# Mutating a minibinder against a MarR-type protein

The binder covered a largely charged surface of an HTH marR-type domain-containing protein, where helices and loops presented acidic and basic side chains among small nonpolar patches. All structures and binding outcomes described here were predictions, with no affinity measurements behind them.

Target sequence: MLFDLLERLTSLTRVWFREHPLLVDIQPIQLSALLYLARCNGYSNTPLAVAEYLGLTKGTVSQSLKALEAKGLLSKSQDARDKRSVHLLLTDEARNLLARVMPPAFLETAAGRMGGQAGELEQLLGDLLRNVQRATDVPSFGLCKTCRFHRQVAGEPFCGLTEEPLARPAIELICREHQFPEASQEQGQ

Starting sequence of the 66-residue minibinder: GLTFLSPKEFEKEAEKLSYEELEKLLAEVTKQYLKVRNDEDNADRYFLLGAQRRIAHRVMDKKKRQ

A model of the two together, with the target as the first chain:
Amino acid sequence: MLFDLLERLTSLTRVWFREHPLLVDIQPIQLSALLYLARCNGYSNTPLAVAEYLGLTKGTVSQSLKALEAKGLLSKSQDARDKRSVHLLLTDEARNLLARVMPPAFLETAAGRMGGQAGELEQLLGDLLRNVQRATDVPSFGLCKTCRFHRQVAGEPFCGLTEEPLARPAIELICREHQFPEASQEQGQ
Amino acid sequence: GLTFLSPKEFEKEAEKLSYEELEKLLAEVTKQYLKVRNDEDNADRYFLLGAQRRIAHRVMDKKKRQ
Repeated sequence: MLFDLLERLTSLTRVWFREHPLLVDIQPIQLSALLYLARCNGYSNTPLAVAEYLGLTKGTVSQSLKALEAKGLLSKSQDARDKRSVHLLLTDEARNLLARVMPPAFLETAAGRMGGQAGELEQLLGDLLRNVQRATDVPSFGLCKTCRFHRQVAGEPFCGLTEEPLARPAIELICREHQFPEASQEQGQ
Repeated sequence: GLTFLSPKEFEKEAEKLSYEELEKLLAEVTKQYLKVRNDEDNADRYFLLGAQRRIAHRVMDKKKRQ
């Protein structure tokens, strides 16, 4: 029952994607990369982080990123301290595209008909995702504010892994280094 | 060393270690991980070390609950 529902919802999302006039020249993998880059922090906007997030090979991601750059949807910025490291930045065109396309209208309409239960559904789906990630031992790519390395130093956000202060908006972003806190909460399954 | 083991082999060896030994192992894995996390020419190394870091934390959490 659960798997069938997920498969059917995924199939409908693919139909939406194929038929969207603003996405005619965009591959599904490319949209996924753009959505990730729109929500990830500055540690996480690199080709390897995109590859890991999407579960794809380096070569496949490299081809997709090159295509997106050619379309003017992302740019590369070389790291000032390590010239072999690149950061991927969405262009204004990409941000405008995502704003016009997301969230999908059919999903907004369906969620609206669920009323107050839509929030509960989102919570339950988040819990399911977390449990699947744990069961398959894959990276969580969660929000900085829920990370085991998230700390406060002198009342300000701080990352215990990089040992750097964090801007407050950054705690709401996806991090490649994210791990859930100590398993005492997870043991209760 | 241990940082070249597959995730399954790494977990087996990590479970034999004390919490303090795991802390030292995690520090070494993390040091190597940070050197390669943006290096596209070392993608396989990056993925392996990332998995080892997650495993080390999981094993350490289990030992802490004992």

The binder's third helix ran across this surface, from target residues L48 and E52 to R148 and E182. The preceding binder loop met the target's K58, R84 and R176, while Y33 on helix 2 hydrogen-bonded to target E177. Each mutant was built on the running best, initially the starting design, and compared with it.

## N38E+E40Q+R54L

N38E+E40Q+R54L produced a large predicted loss. In the binder loop, N38 had hydrogen-bonded to target R176 and E40 had rested against target P47 and K58. On helix 3, R54 had formed a salt bridge with target E52. The mutant could not be placed reliably on the target, so the effects of these charge changes could not be separated.

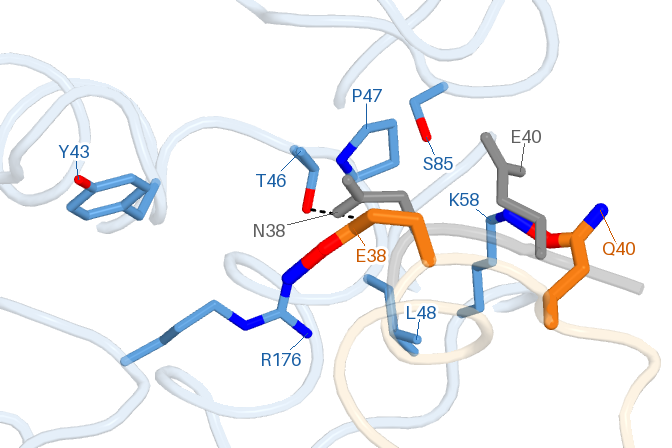
N38E and E40Q near target P47, K58, S85 and R176, with old side chains in gray, new ones in orange and target residues in blue. The close-ups each come from a single predicted structure, whose polar contacts are dashed; the text counts only contacts that most of the models share.

## N38E+D61E

Predicted affinity fell sharply with N38E+D61E. Binder N38 had contacted target S85 and R176, and D61 on helix 3 had paired with target R148. Glutamate might seem a natural partner for either arginine, but no dependable complex emerged. Its extra length may have fitted poorly at one or both sites.

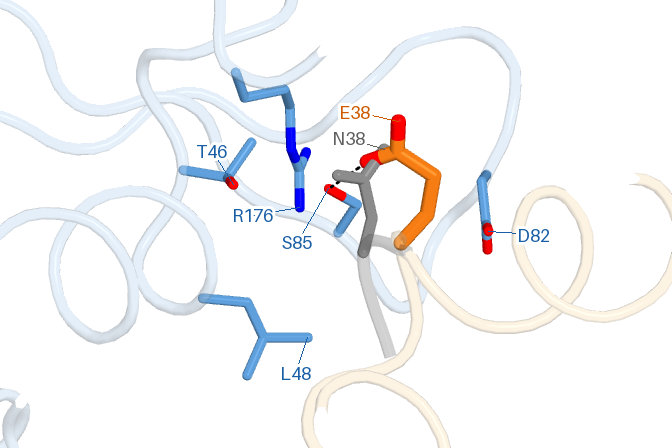
N38E beside target D82, S85 and R176.

## Y46R+R54M

Y46R+R54M underperformed badly in silico. On binder helix 3, Y46 had lain against target L48 and hydrogen-bonded to target E52 and R176. The mutations removed both this ring and the charge with which R54 had engaged E52. An arginine at position 46 might also have been repelled by R176, although the modelled arrangement was too uncertain to tell.

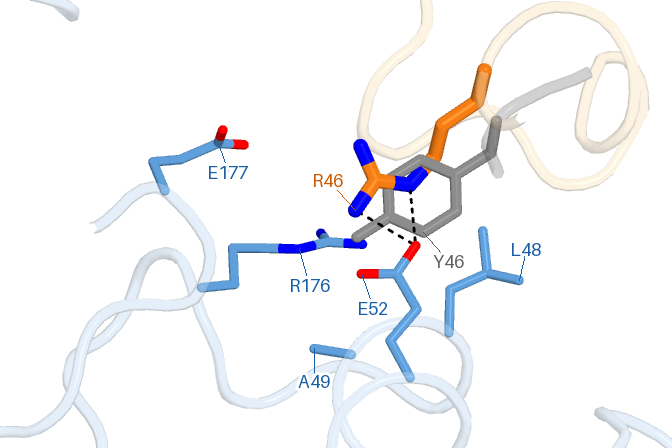
Y46R among target L48, E52 and R176.

## K35E+G50H+K64R

K35E+G50H+K64R gave a predicted gain and became the running best. On binder helix 3, G50 had made no lasting contact, whereas H50 nestled against target E52 and P139 and hydrogen-bonded to E52 and the backbone of target R176. Nearby, binder Y46 let go of R176.

On helix 2, previously unengaged position 35 gained a backbone hydrogen bond to target R84. Toward the binder's end, R64 kept the lysine's salt bridge to target E182, though close to the positive target R148. Filling the space above glycine with a hydrogen-bonding ring was a plausible source of the gain, but G50H was not tested alone.

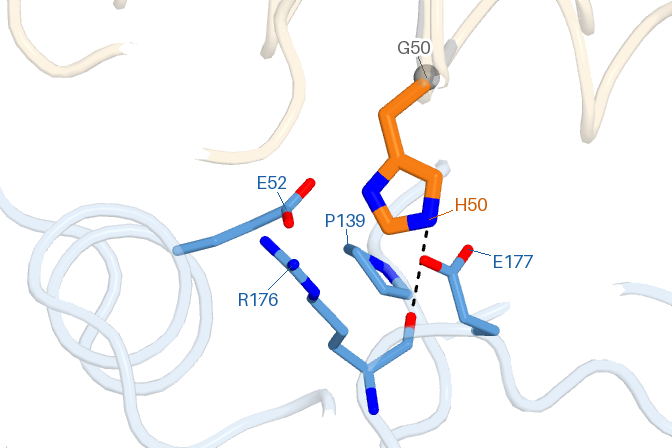
G50H with target E52, P139, R176 and E177.

## Y33T+H50K+R54N

Y33T+H50K+R54N was expected to hurt binding severely. Binder T33 lost the tyrosine's hydrogen bond and packing with target E177. N54 only grazed target Q179, where arginine had reached target E52, D137 and P139. K50 formed a salt bridge with E52 but lacked the histidine's packing, and binder Y46 lost its hold on E52. The new charge pair apparently could not make up for these losses.

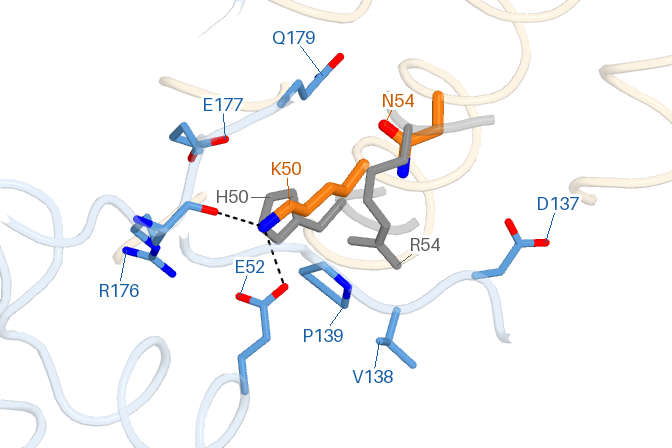
H50K and R54N near target E52, D137, P139 and Q179.

## R58E+D61K

A steep predicted loss followed R58E+D61K. These helix 3 positions had formed salt bridges, R58 with target D137 and D61 with target R148. Reversing both charges would have set like against like in the original arrangement, which may explain why no credible binding position was found.

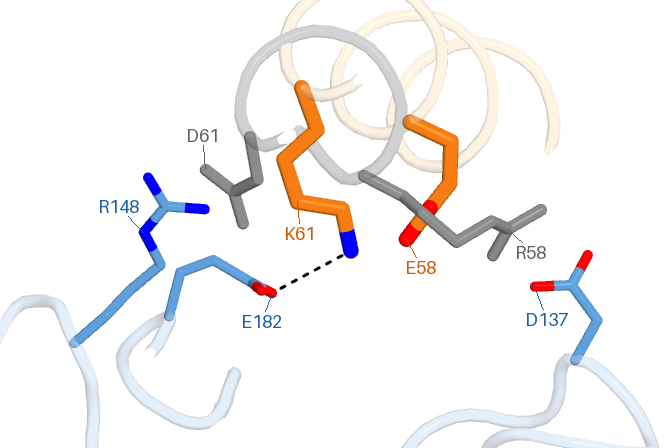
R58E and D61K with target D137, R148 and E182.

## R54W+D61S

R54W+D61S lowered predicted affinity. Binder W54 spread over target D137, P139, S140 and Q179, but gave up the arginine's salt bridge to target E52 and its hydrogen bond to the D137 backbone. Binder S61 still touched target E182 but no longer paired with target R148. Broader packing seemed a poor exchange for polar contacts here.

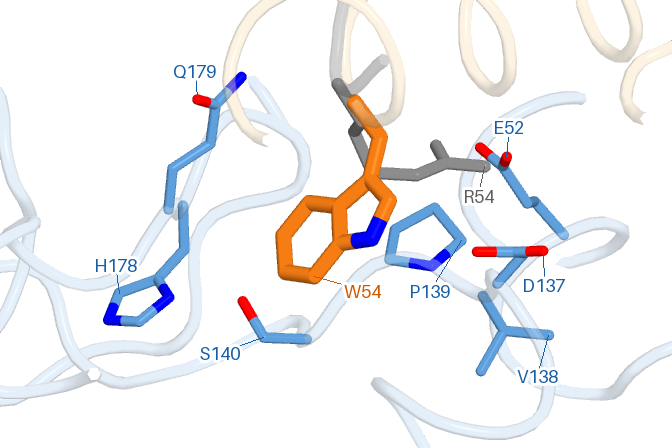
R54W among target E52, D137, P139, S140 and Q179.

## D39E+Y46W

With D39E+Y46W, predicted affinity dropped far below that of the running best. Binder loop residue D39 had only brushed target L48, while Y46 had fitted against target L48 and E52 and hydrogen-bonded to the latter. Tryptophan is bulkier and positions its hydrogen-bond donor differently, making it a reasonable suspect, but there was no trustworthy structure to confirm this.

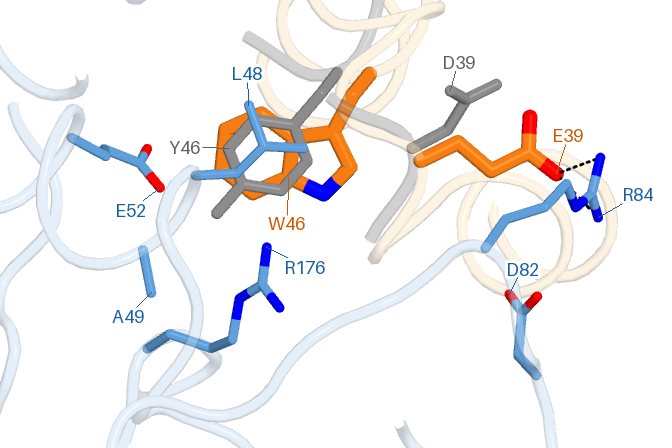
D39E and Y46W near target L48, E52, R84 and R176.

## L22A+L34F

L22A+L34F outperformed the running best in silico, and both mutations were carried forward. Neither helix 2 leucine had touched the target consistently. A22 did not either, but F34 reached target L161, a nonpolar partner suited to its ring. This contact may have outweighed the packing lost between binder E40 and target K58 and between binder H50 and target P139. An indirect contribution from A22 remained possible.

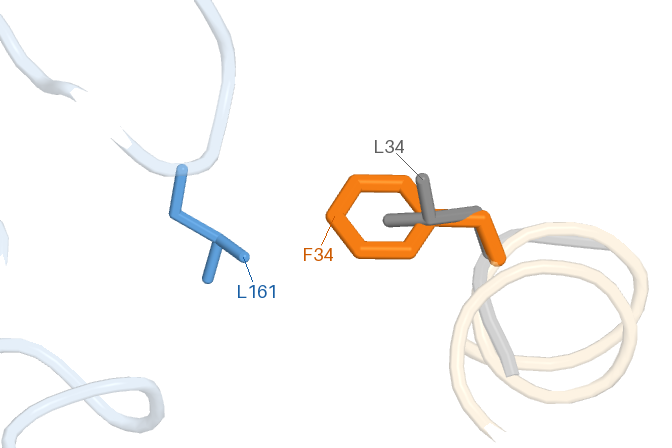
L34F beside target L161.

## H50Y+H57E

H50Y+H57E brought a heavy predicted loss. Binder Y50 lay against target E52 and P139 but lacked the histidine's hydrogen bonds, and binder Y46 and R54 also lost their bonds to E52. Farther along helix 3, H57 had covered target R148, F149 and Q179, whereas E57 scarcely reached Q179. Either the disrupted network around E52 or the missing ring at position 57 could have been responsible.

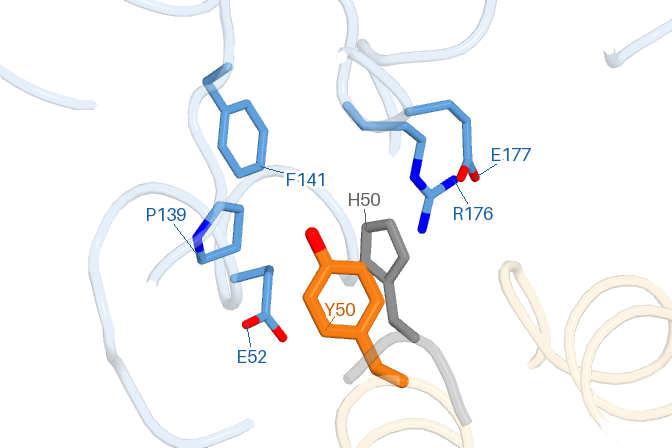
H50Y with target E52, P139, F141 and R176.

## Q32E+H50R

Q32E+H50R underperformed in silico. Position 32 on binder helix 2 had no regular target partner before or after. R50 formed salt bridges with target E52 and E177, and binder R54 gained one with target D137. However, R50 sat near the like charge of target R176, and binder H57 slipped off target R148 and F149. Repulsion and lost packing may have outweighed the added charge pairs.

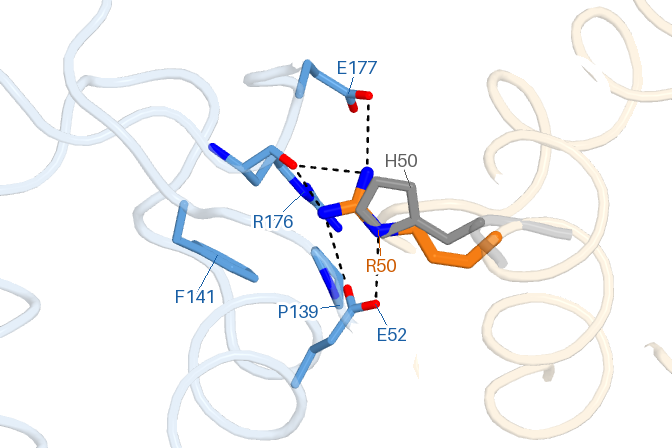
H50R among target E52, R176 and E177.

## E35H+D39P+Y46F

Predicted affinity plunged with E35H+D39P+Y46F. Binder E35 and D39 had both held target R84, through a backbone hydrogen bond and a salt bridge respectively. Proline removed the charge at position 39 and may have distorted the loop, while F46 lacked the hydroxyl that had bonded to target E52. The mutant's placement was unresolved, leaving the cause open.

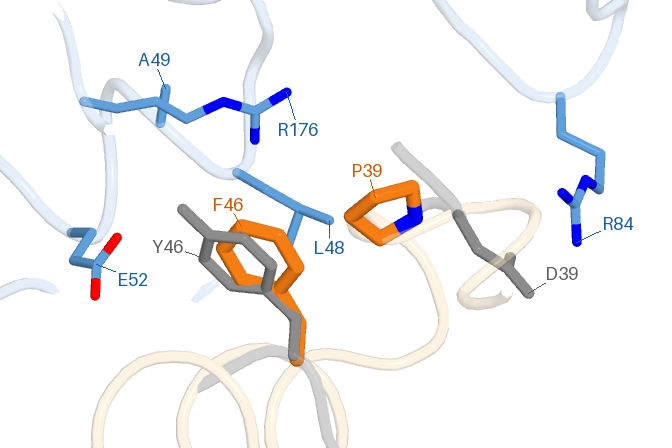
D39P and Y46F, overlaid on the earlier design's pose, near target L48, E52, R84 and R176.

## H50K+H57F+R64K

H50K+H57F+R64K was expected to weaken binding greatly. Binder K50 paired with target E52 but approached the positive target R176. F57 kept the histidine's packing partners, and K64 lost the arginine's salt bridge to target E182. Much of the interface survived and binder R54 gained a salt bridge to target D137, so the contacts only partly explained a loss this large.

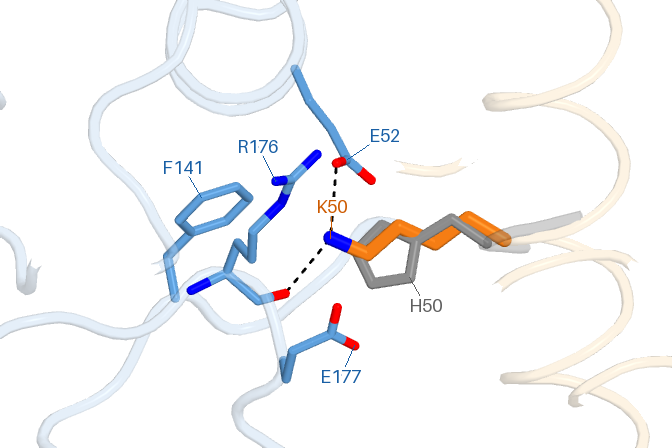
H50K beside target E52, R176 and E177.

## H57W+R58N

H57W+R58N registered a predicted loss. Binder W57 still covered target R148, F149 and Q179, but the shorter, neutral N58 gave up the salt bridge to target D137. New contacts from binder H50 to target P139 and from binder R65 to the target A183 backbone did not compensate. The missing charge pair offered the simplest explanation, although tryptophan's bulk could also have mattered.

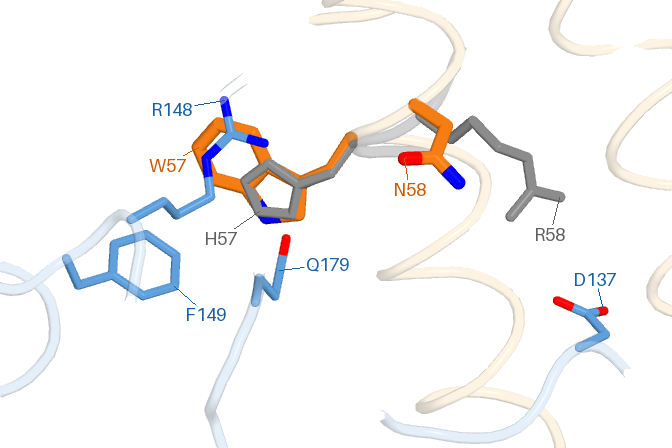
H57W and R58N with target D137, R148, F149 and Q179.

## R37D+A43W+F47K

R37D+A43W+F47K fell far short of the running best in silico. Binder loop residue R37 had contacted target R176 and formed a salt bridge with target E177, which aspartate would tend to repel. On helix 3, the small A43 had sat against target K58, and F47 against target E52. No convincing complex was obtained, so charge reversal, crowding and loss of the ring all remained possible causes.

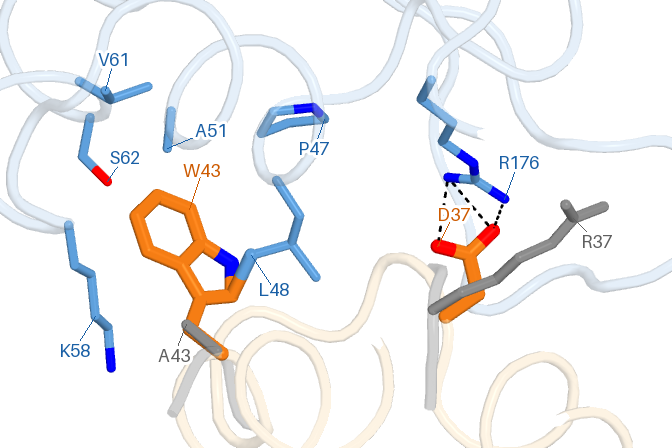
R37D and A43W near target P47, L48, K58 and R176.

## T30V+R53M

Predicted affinity rose with T30V+R53M, and both mutations were kept. On binder helix 3, R53M exchanged a salt bridge with target E177 for packing against target L161. On helix 2, V30 lightly touched L161 where threonine had made no persistent contact, and F34 extended its packing to target T162.

Binder H50 also regained target P139 and H57 hydrogen-bonded to target Q179, although R54 lost its salt bridge to target E52. Together, the mutations probably gave L161 a more complete nonpolar cover.

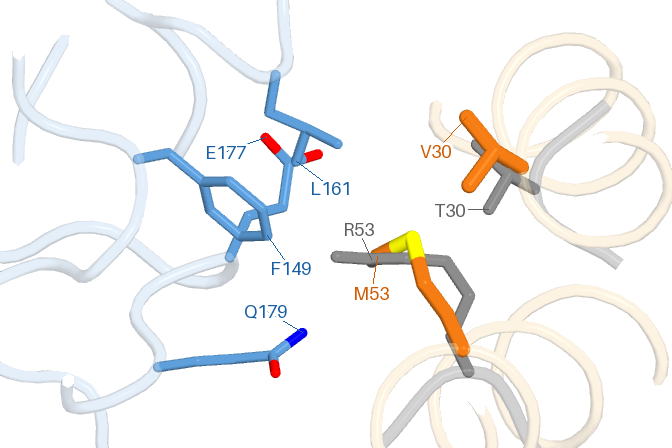
T30V and R53M with target F149, L161, E177 and Q179.

## L22A+T30V+L34F+K35E+G50H+R53M+K64R

The best design overall combined these seven mutations and showed a large predicted gain over the start.

Final sequence: GLTFLSPKEFEKEAEKLSYEEAEKLLAEVVKQYFEVRNDEDNADRYFLLHAQMRIAHRVMDKKRRQ

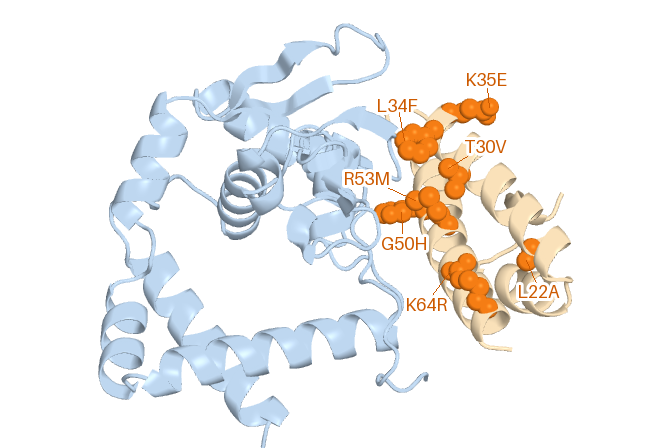
The final complex, with the target in pale blue, the binder in pale orange and side chains that differ from the start as orange spheres.

## What this target wants from a binder

The predictions favored hydrogen-bonding rings around target E52, supplied by binder Y46 and H50, with F47 alongside. Every mutant that replaced Y46 or H50 lost ground, though each carried other mutations too. Around target L161, the predictions favored nonpolar side chains: binder F34 and M53, with V30 at the edge.

Elsewhere, the favored designs matched the target's charges, pairing binder R37 with target E177, D39 with R84, E40 with K58, R58 with D137, D61 with R148, and a basic residue at 64 or 65 with E182. They also kept binder Y33 and N38 as hydrogen-bond partners for target E177 and R176, the long R54 over target P139, and the compact H57 ring against target R148, F149 and Q179.

The results argued against reversing or removing these paired charges, placing glutamate at binder position 38, or putting a long positive side chain at position 50 beside target R176. Salt bridges alone were an unreliable guide: one mutant added them and fell in predicted affinity, while another traded them for nonpolar packing and rose.